Changing a Minibinder Against a Nudix Hydrolase Domain

Our target is a Nudix hydrolase domain-containing protein from Lactobacillales: MGDEMMKDEIYHRVFGVYGIYYRQEQGLLVISKTSGPYANRLDLPGGSMAEGEGLDDTLRREFLEETGMQLINYQQLGITSFRYPWRFETFTINNHIAVFNLVQQVHGNVAEKVREFPGQDSKGALFVKLADITPENSSPLVLKAKKFIQNNEFDFADTILQEWQVL

Our starting design is a 71-residue minibinder: QRRYRSLAELMTRAAVSIVESARNGTPYQREQVPERKARIQRILDGQLADDEGTSPEDKRAARRLLRLLAQ

Predicted complex (target, then binder):
């Protein structure tokens, strides 16, 4: 029935720049995704480069766009990748390459939810406690960030998932 | 020589990036546009509703950006 479905691996490559912002009393800053391979999961603030952007430009723009806060200071941690089955257009495998940055200082306030938009945590940025982050509700990027915070050491090993369910 | 971009500059870059993705983006970039648009519109609407923290200049920029995103 589906025994030949994985014959042709056609890789979709996406590159993004992401921020890890952790507050001990509030948790990890995340966004709720509504589209893409991480739809209906928590993900890190960040995204792909626009035309003419460097990595710093991308991170600052994406951080503001997704969280409403201005990024003041950060330190780049490094780069790793995630590969998993994902069908999109003609592609059958997603290859997500991500630069991780430790966000040290921001300006602005994300702690308030916008009451005029009574959407849930699935539509904006929020802090979540590490205990509430699970493989079932989060992107693999958020899981890397959780481990980094817990271990105080970033694991740069590539992540290869044999299965991936878009929610 | 390095300086922070103003809030208005960053919001403008975000809005332009969204419009560019909608017009000239890859299929993946275009798929992300509705979500990106919803997020930035929420932020811009919040700026317009903020009588105490958002300057009149920033409110004018927010209105302009909302019009740009409505195309």
């Amino acid at each position: 029935m589906g025994d030949e479905m994985m014959k042709d691996e056609i890789y979709h490559r996406v590159f993004g720049v992401y921020g890890i912002y952790y507050r001990q009393e509030q948790g990890l800053l995340v966004i709720s995704k509504t589209s893409g391979p991480y739809a209906n999961r928590l993900d890190l603030p960040g995204g792909s480069m626009a035309e003419g952007e460097g990595l710093d430009d991308t991170l600052r723009r994406e951080f503001l766009e997704e969280t409403g806060m201005q990024l003041i200071n950060y330190q780049q941690l490094g780069i790793t990748s995630f590969r998993y089955p994902w069908r999109f257009e003609t592609f059958t495998i997603n290859n997500h390459i991500a630069v991780f940055n430790l966000v040290q200082q921001v300006h602005g306030n994300v702690a308030e939810k916008v009451r005029e938009f009574p959407g849930q945590d699935s539509k904006g940025a929020l802090f979540v406690k590490l205990a509430d982050i699970t493989p079932e509700n989060s992107s693999p990027l958020v899981l890397k960030a959780k481990k980094f915070i817990q271990n105080n050491e970033f694991d740069f090993a590539d992540t290869i998932l044999q299965e991936w369910q878009v929610l | 020589q390095r300086r922070y971009r103003s809030l208005a500059e960053l919001m403008t870059r975000a809005a332009v990036s969204i419009v560019e993705s909608a017009r000239n983006g890859t299929p993946y970039q275009r798929e992300q546009v509705p979500e990106r648009k919803a997020r930035i519109q929420r932020i811009l609407d919040g700026q317009l509703a903020d009588d105490e923290g958002t300057s009149p200049e920033d409110k004018r920029a927010a209105r302009r950006l909302l019009r740009l995103l409505a195309q």

The site centers on a target helix offering acidic Asp57 and Glu65, basic Arg60 and Arg61, and hydrophobic Leu64. The binder lays its first helix along this surface, while its second reaches toward the target's Lys33 and Phe88. Nothing here has been tested at the bench: structures and binding outcomes alike are computed. Each trial changes the binder and is compared with the best design so far, the parent sequence.

Trial 1. Introduced into the starting design, Thr54Tyr produces a predicted gain in binding. This position lies in a binder loop, and neither threonine nor tyrosine keeps a steady contact with the target, so the interface offers no explanation. Tyr54 joins the parent sequence.

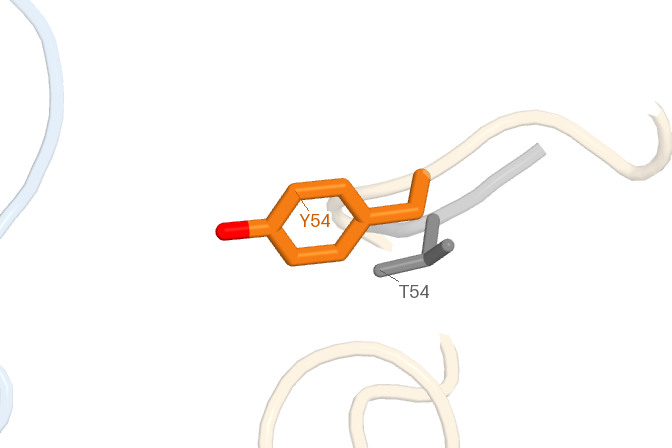
Thr54Tyr has no target residue near enough to draw; in these close-ups the old side chain is gray, the new one orange and target residues blue. Here and below, any dashes link polar atoms that lie close in one sampled model; the text counts only contacts that most of the models share.

Trial 2. The Leu10Trp/Ser17Tyr variant is predicted to bind far less avidly than the parent sequence. In the first helix, Leu10 rests against the target's Leu64, and Ser17 against its Arg61. With both enlarged, the binder can no longer be placed reliably. Aromatic rings may crowd this face, though we cannot say which is responsible. We keep neither.

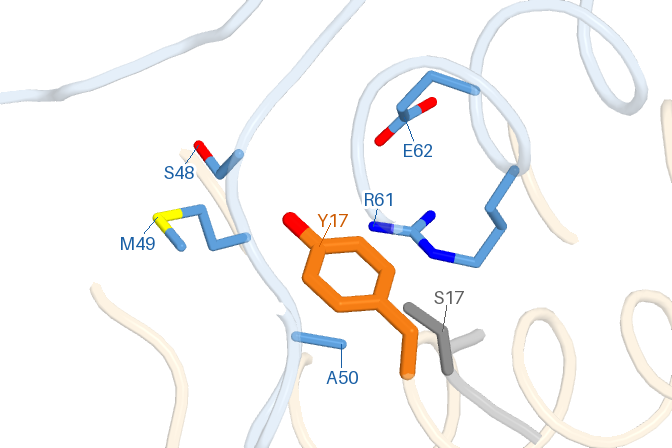
Ser17Tyr is shown with target residues Ser48, Met49, Ala50, Arg61 and Glu62.

Trial 3. Here's the takeaway for Ile43His: predicted binding holds roughly steady. Ile43, in the second helix, lies against the target's Glu65 and Gly68. Histidine keeps the Gly68 contact, reaches Thr67 and hydrogen bonds to the Glu65 backbone. That bond may only repay the cost of taking a polar ring out of water. Isoleucine stays.

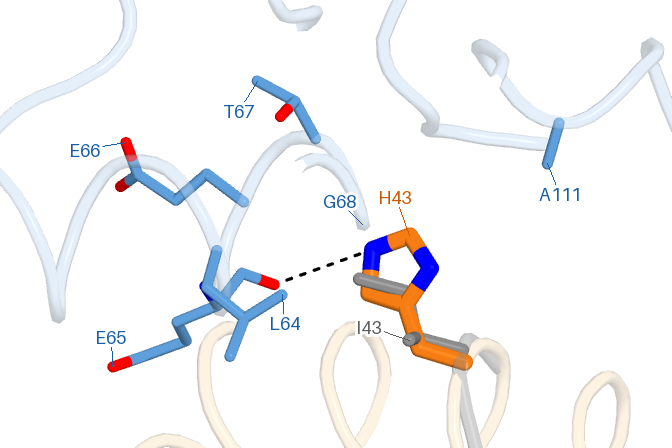
Ile43His is shown with the target's Leu64 through Gly68 and Ala111.

Trial 4. Owing to Arg2Asn/Tyr4Phe, the modelled complex strengthens. Both lie in the binder's opening loop, where neither version of residue 2 holds a steady contact. Tyr4 only grazes the target's Gln70, whereas Phe4, lacking the hydroxyl, settles against its Asp57. Meanwhile, binder Ile18 meets target Glu65, and binder Arg5 loses its salt bridge to Asp57. The loop may sit better, but neither change can claim sole credit. Both go forward.

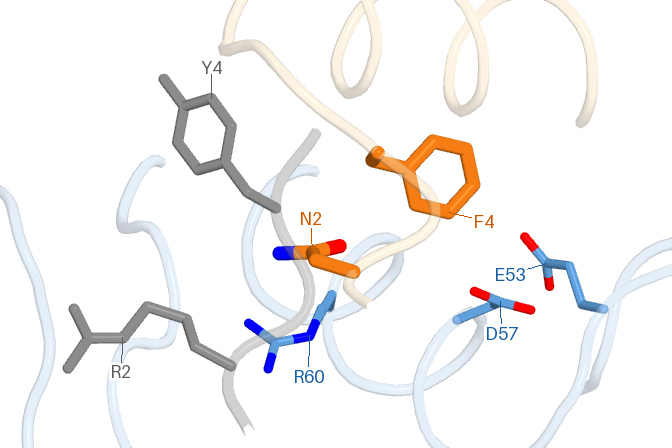
Tyr4Phe and Arg2Asn appear with target Glu53, Asp57 and Arg60, the old binder overlaid on the new pose.

Trial 5. Let's talk about Arg3Ser/Asp50Ser. It is predicted to hurt binding badly. In the opening loop, Arg3 brushes the target's Asp57, and serine loses that touch. In the later loop, Ser50 just reaches the target's Asn109, where Asp50 has no steady partner. The binder also moves, pulling its Leu7 off target Leu64 and its Ala14 off Glu65. New contacts elsewhere, including a hydrogen bond from binder Arg42 to the target's Lys123 backbone, apparently fail to compensate. We drop the pair.

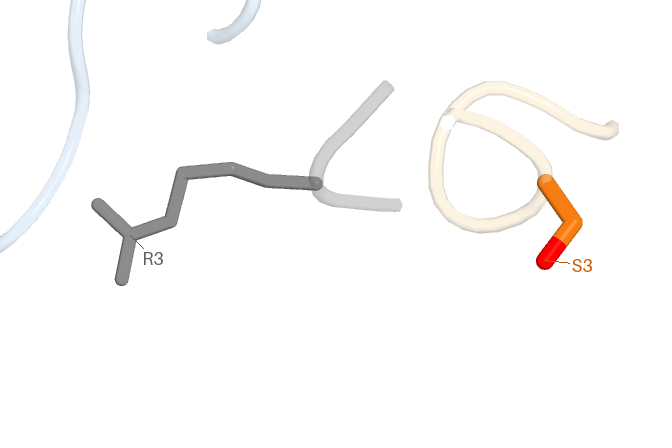
Arg3Ser is shown with the old binder overlaid on the new pose and no target residue in drawing range.

Trial 6. The short version for Glu35Arg/Gly46Asp: much worse predicted binding. Both are in the second helix. Glu35 forms a salt bridge with the target's Lys33 and hydrogen bonds to its Thr34 and Ser35, while Gly46 has no lasting contact. The variant finds no convincing placement. Facing lysine with another positive charge is a plausible cause, although Asp46 may contribute. The parent sequence stands.

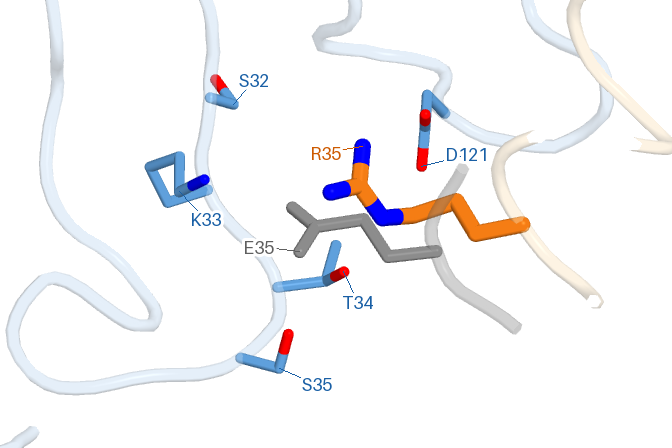
Glu35Arg is shown with the target's Ser32, Lys33, Thr34, Ser35 and Asp121.

Trial 7. Introduced into the parent sequence, Arg13Tyr produces a predicted loss in binding. From the first helix, Arg13 hydrogen bonds to the backbone of target Glu51. Tyrosine instead bonds to Glu53 and lies against both it and Arg61. That looks attractive locally, but the binder repositions: its Leu7, Ala14 and Pro27 leave the target's Leu64, Glu65 and Phe88, respectively. Those losses may outweigh new contacts from binder Ile40 and Gln47. We set this variant aside.

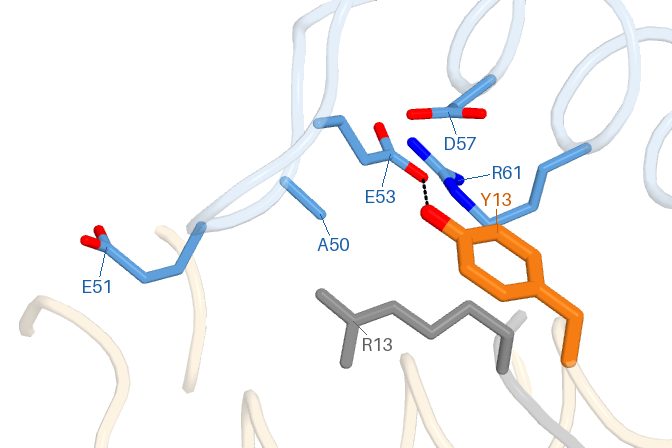
Arg13Tyr is shown with target residues Ala50, Glu51, Glu53, Asp57 and Arg61.

Trial 8. The Tyr28Arg variant is expected to bind much less avidly than the parent sequence. Tyr28, in the second helix, nestles among the target's His12, Val14, Pro37, Trp86 and Phe88. With arginine, no dependable binding arrangement emerges. This largely nonpolar patch probably suits a ring of tyrosine's size better than a flexible, charged chain. Tyr28 remains.

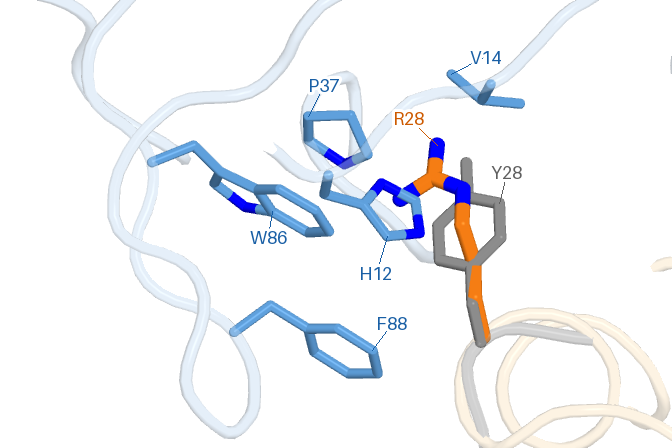
Tyr28Arg, overlaid on the earlier pose, appears with target His12, Val14, Pro37, Trp86 and Phe88.

Trial 9. Here's the takeaway for Ile43Val: predicted binding improves. Valine is one carbon smaller and keeps isoleucine's contact with the target's Gly68. Elsewhere, binder Arg5 regains its salt bridge to target Asp57, while binder Ser17 and Ile18 let go of Arg61 and Glu65. Since histidine is about neutral here, perhaps a compact side chain lets the helix settle better against the exposed backbone at glycine. Val43 goes forward.

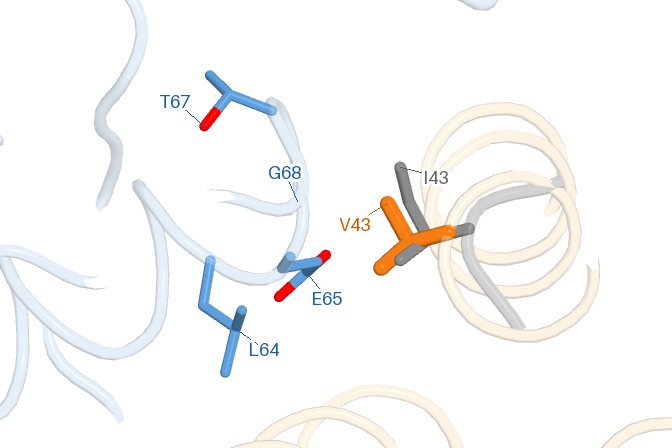
Ile43Val is shown with target residues Leu64, Glu65, Thr67 and Gly68.

Trial 10. Owing to Tyr28Trp/Arg39Glu/Tyr54Glu, the modelled complex weakens sharply. In the parent sequence, Tyr28 touches the target's His12, Trp86 and Phe88. Arg39, also in the second helix, meets its Ile31, Glu66 and Lys123 and bonds to its Ser32 backbone, while binder Tyr54 skims Gly68. The variant's position is too uncertain to read contacts from. Glu39 could be repelled by target Glu66, or Trp28 could be too large, but we cannot separate the three changes. None is kept.

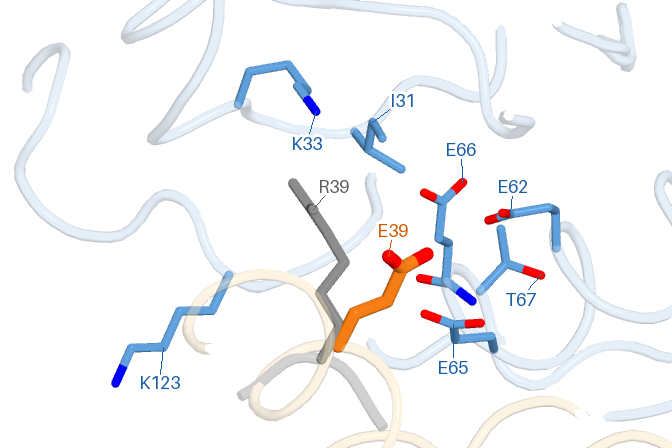
Arg39Glu, overlaid on the earlier pose, appears with target residues including Ile31, Glu65, Glu66 and Lys123.

Trial 11. Let's talk about Arg13Tyr/Ala14Val/Gly53Asn. It is expected to help binding. Tyr13 trades a salt bridge with target Glu53 for a hydrogen bond, and leans on Glu53 and Arg61. Val14 keeps alanine's contacts with target Arg61 and Glu65. In the later loop, where glycine has no steady partner, Asn53 meets the target's His107 and Gly108 and bonds to His107 through its own backbone. The binder resettles, bringing its Asn2 to target Arg60 and its Arg3 to Asp57, while its Arg5, Leu7 and Pro27 lose contacts. Tyr13 alone fares worse in trial 7, so its value probably depends on context, whether these companions or Val43. All three go forward.

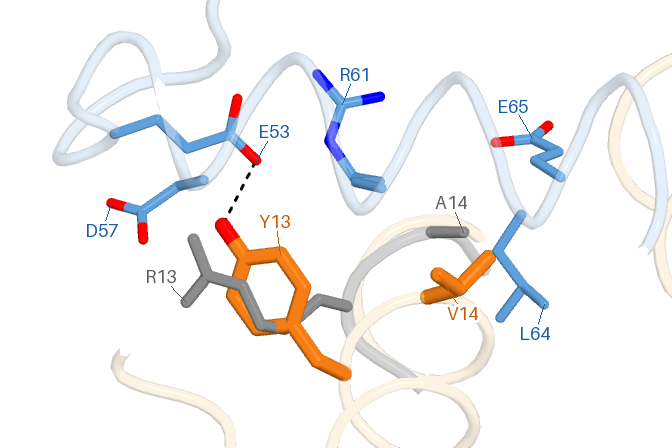
Ala14Val and Arg13Tyr are shown with target Glu53, Asp57, Arg61, Leu64 and Glu65.

Trial 12. The short version for Ser17Gln/Ile40Met: better predicted binding. Ser17 hardly reaches the target's Arg61, but the longer glutamine hydrogen bonds to both Arg61 and Glu53. An amide can accept from a base and donate to an acid, which suits this pair. In the second helix, residue 40 exchanges a faint touch on target Glu65 for one on Leu64, and binder Val14 loses Glu65. Gln17 is the likelier contributor, though it is never tested alone. We keep both.

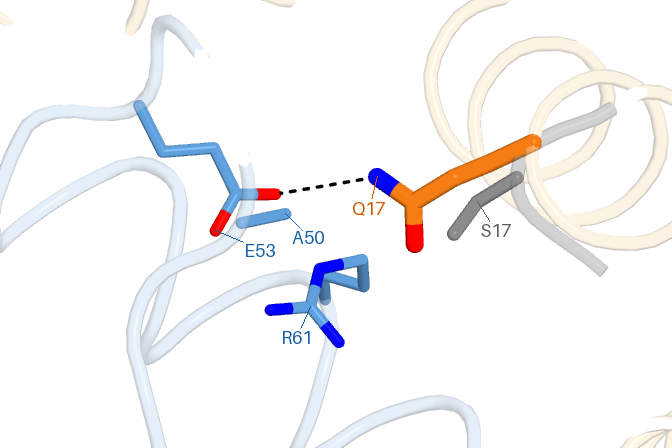
Ser17Gln is shown with target residues Ala50, Glu53 and Arg61.

Trial 13. Introduced into the parent sequence, Asn2Gln/Phe4Pro produces a large predicted loss in binding. Asn2 lies against the target's Arg60 and hydrogen bonds to it, while glutamine holds no steady contact. Pro4 touches Arg60 as phenylalanine does, but binder Arg3 loses its salt bridge to target Asp57, and binder Arg39 slips off Glu65. Either the longer amide or proline's rigid backbone could be unsettling the loop. Neither stays.

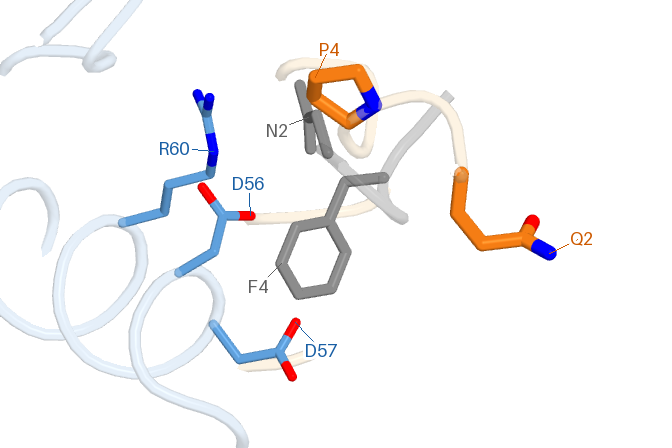
Phe4Pro and Asn2Gln are shown with target Asp56, Asp57 and Arg60.

Trial 14. The Asn2Met variant is predicted to bind less avidly than the parent sequence. Methionine still lies against the target's Arg60 but gives up the hydrogen bond. At target Glu65, binder Val14 gains a contact and binder Arg36 loses one. This single change suggests that touching Arg60 is not enough and the polar bond matters. Asparagine remains.

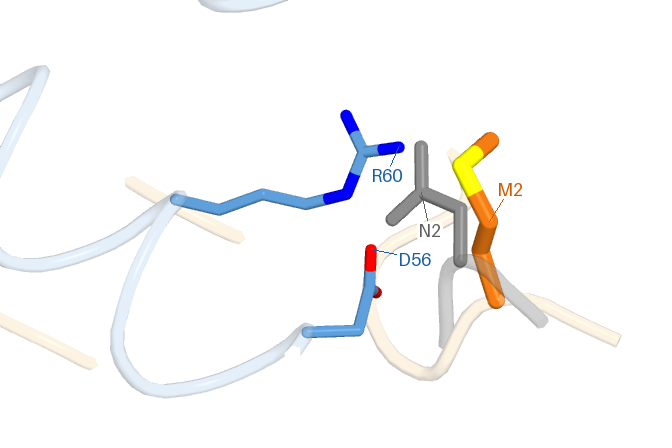
Asn2Met is shown with target residues Asp56 and Arg60.

Trial 15. Here's the takeaway for Phe4Lys: predicted binding deteriorates severely. Phe4 rests on the target's Arg60, whereas lysine finds no steady partner. Its binder neighbors come loose too, with Asn2 leaving Arg60 and Arg3 losing close contact with target Asp57. A ring can lie against arginine, while another positive charge is probably pushed away, taking the loop with it. We retain Phe4.

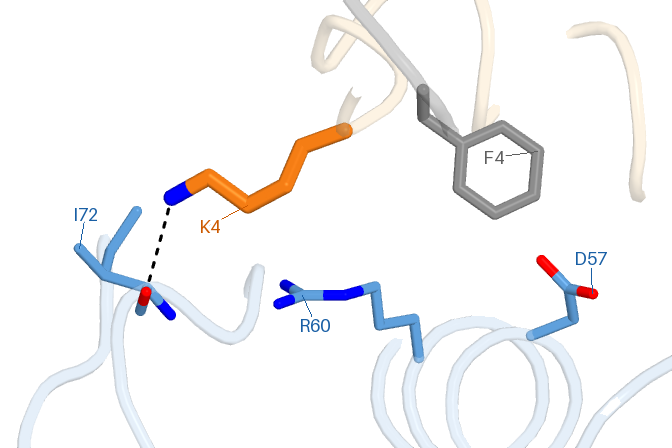
Phe4Lys is shown with target residues Asp57, Arg60 and Ile72.

Trial 16. Owing to Asn2Asp, the modelled complex weakens greatly. Aspartate replaces asparagine's hydrogen bond and close fit with a salt bridge to target Arg60, and binder Arg39 loses its close contact with target Glu65. Why doesn't the salt bridge pay? The target's Asp56 and Asp57 lie close to Arg60, so a negative charge may meet repulsion as well as attraction. The parent sequence is unchanged.

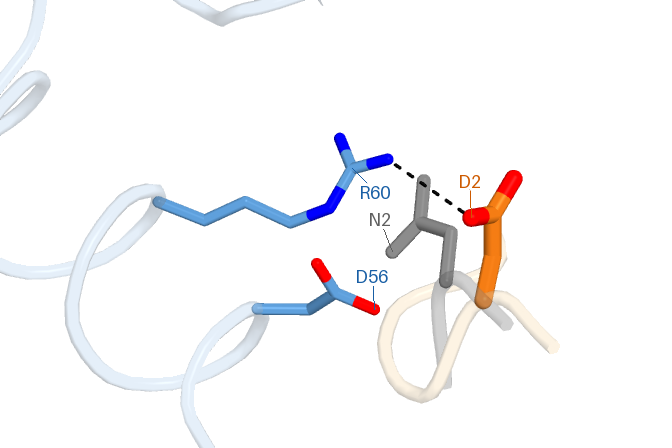
Asn2Asp is shown with target residues Asp56 and Arg60.

Trial 17. Let's talk about Asn2Phe/Met11Ser. It is predicted to hurt binding. Phe2 only skims the target's Arg60 and Ile72, without asparagine's hydrogen bond. Binder Phe4 also leaves Arg60, although binder Met40 gains on target Leu64. In the first helix, both methionine and serine at position 11 touch Leu64 only lightly. The disturbed loop seems the likelier cause, but Ser11 may share the blame. We keep neither.

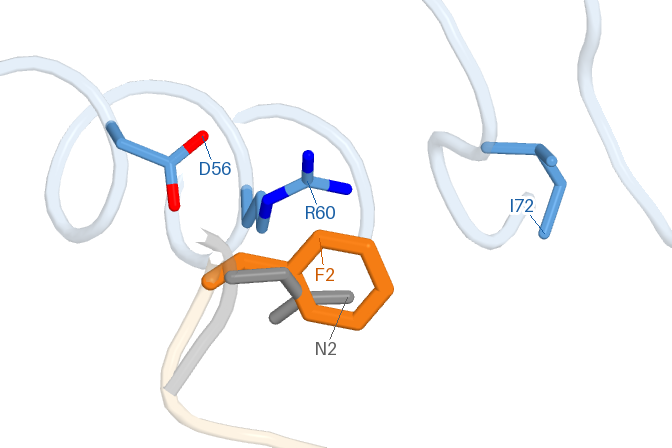
Asn2Phe is shown with target residues Asp56, Arg60 and Ile72.

The best design overall comes from trial 12. It carries Arg2Asn/Tyr4Phe/Arg13Tyr/Ala14Val/Ser17Gln/Ile40Met/Ile43Val/Gly53Asn/Thr54Tyr and is predicted to bind far better than the start, with a confidently modelled interface.

Its sequence is: QNRFRSLAELMTYVAVQIVESARNGTPYQREQVPERKARMQRVLDGQLADDENYSPEDKRAARRLLRLLAQ

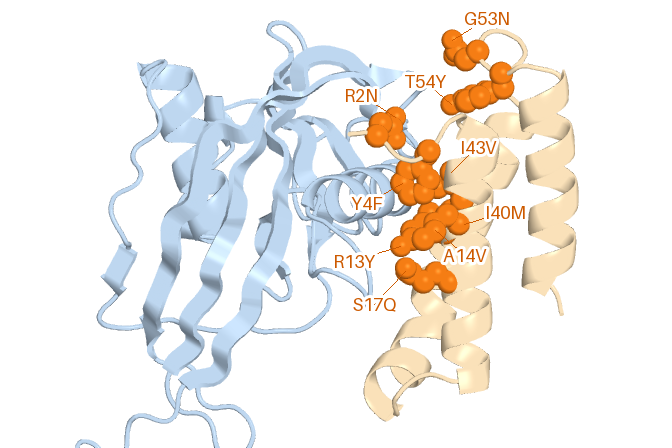
The final complex has the target in pale blue, the binder in pale orange and side chains that differ from the start as orange spheres.

So what does this target want? Around its Asp57 and Arg60, the predictions favor a binder loop with a short neutral amide at position 2, arginine at 3 and phenylalanine at 4. Along the first helix, they favor aliphatic Leu7, Leu10 and Val14 against the target's Gln70, Leu64 and Arg61, with Tyr13 and Gln17 supplying hydrogen bonds at its Glu53 and Arg61. Tyr13, remember, succeeds only in company.

On the second helix, the favored design has Arg36 and Arg39 forming salt bridges to target Glu65, and compact Val43 beside Gly68. In the later loop, binder Asp50 and Asn53 bond to the target's Asn109 and His107.

The predictions argue against acidic or hydrophobic replacements for binder Asn2, and against lysine at 4. They also disfavor arginine at 28, although Tyr28 is not among the final contacts. On less certain evidence from combined changes, they discourage paired aromatics at 10 and 17, proline at 4, and charge reversals at 35 and 39. Above all, they favor changes that suit the whole interface, since a new hydrogen bond or salt bridge alone does not guarantee better predicted binding.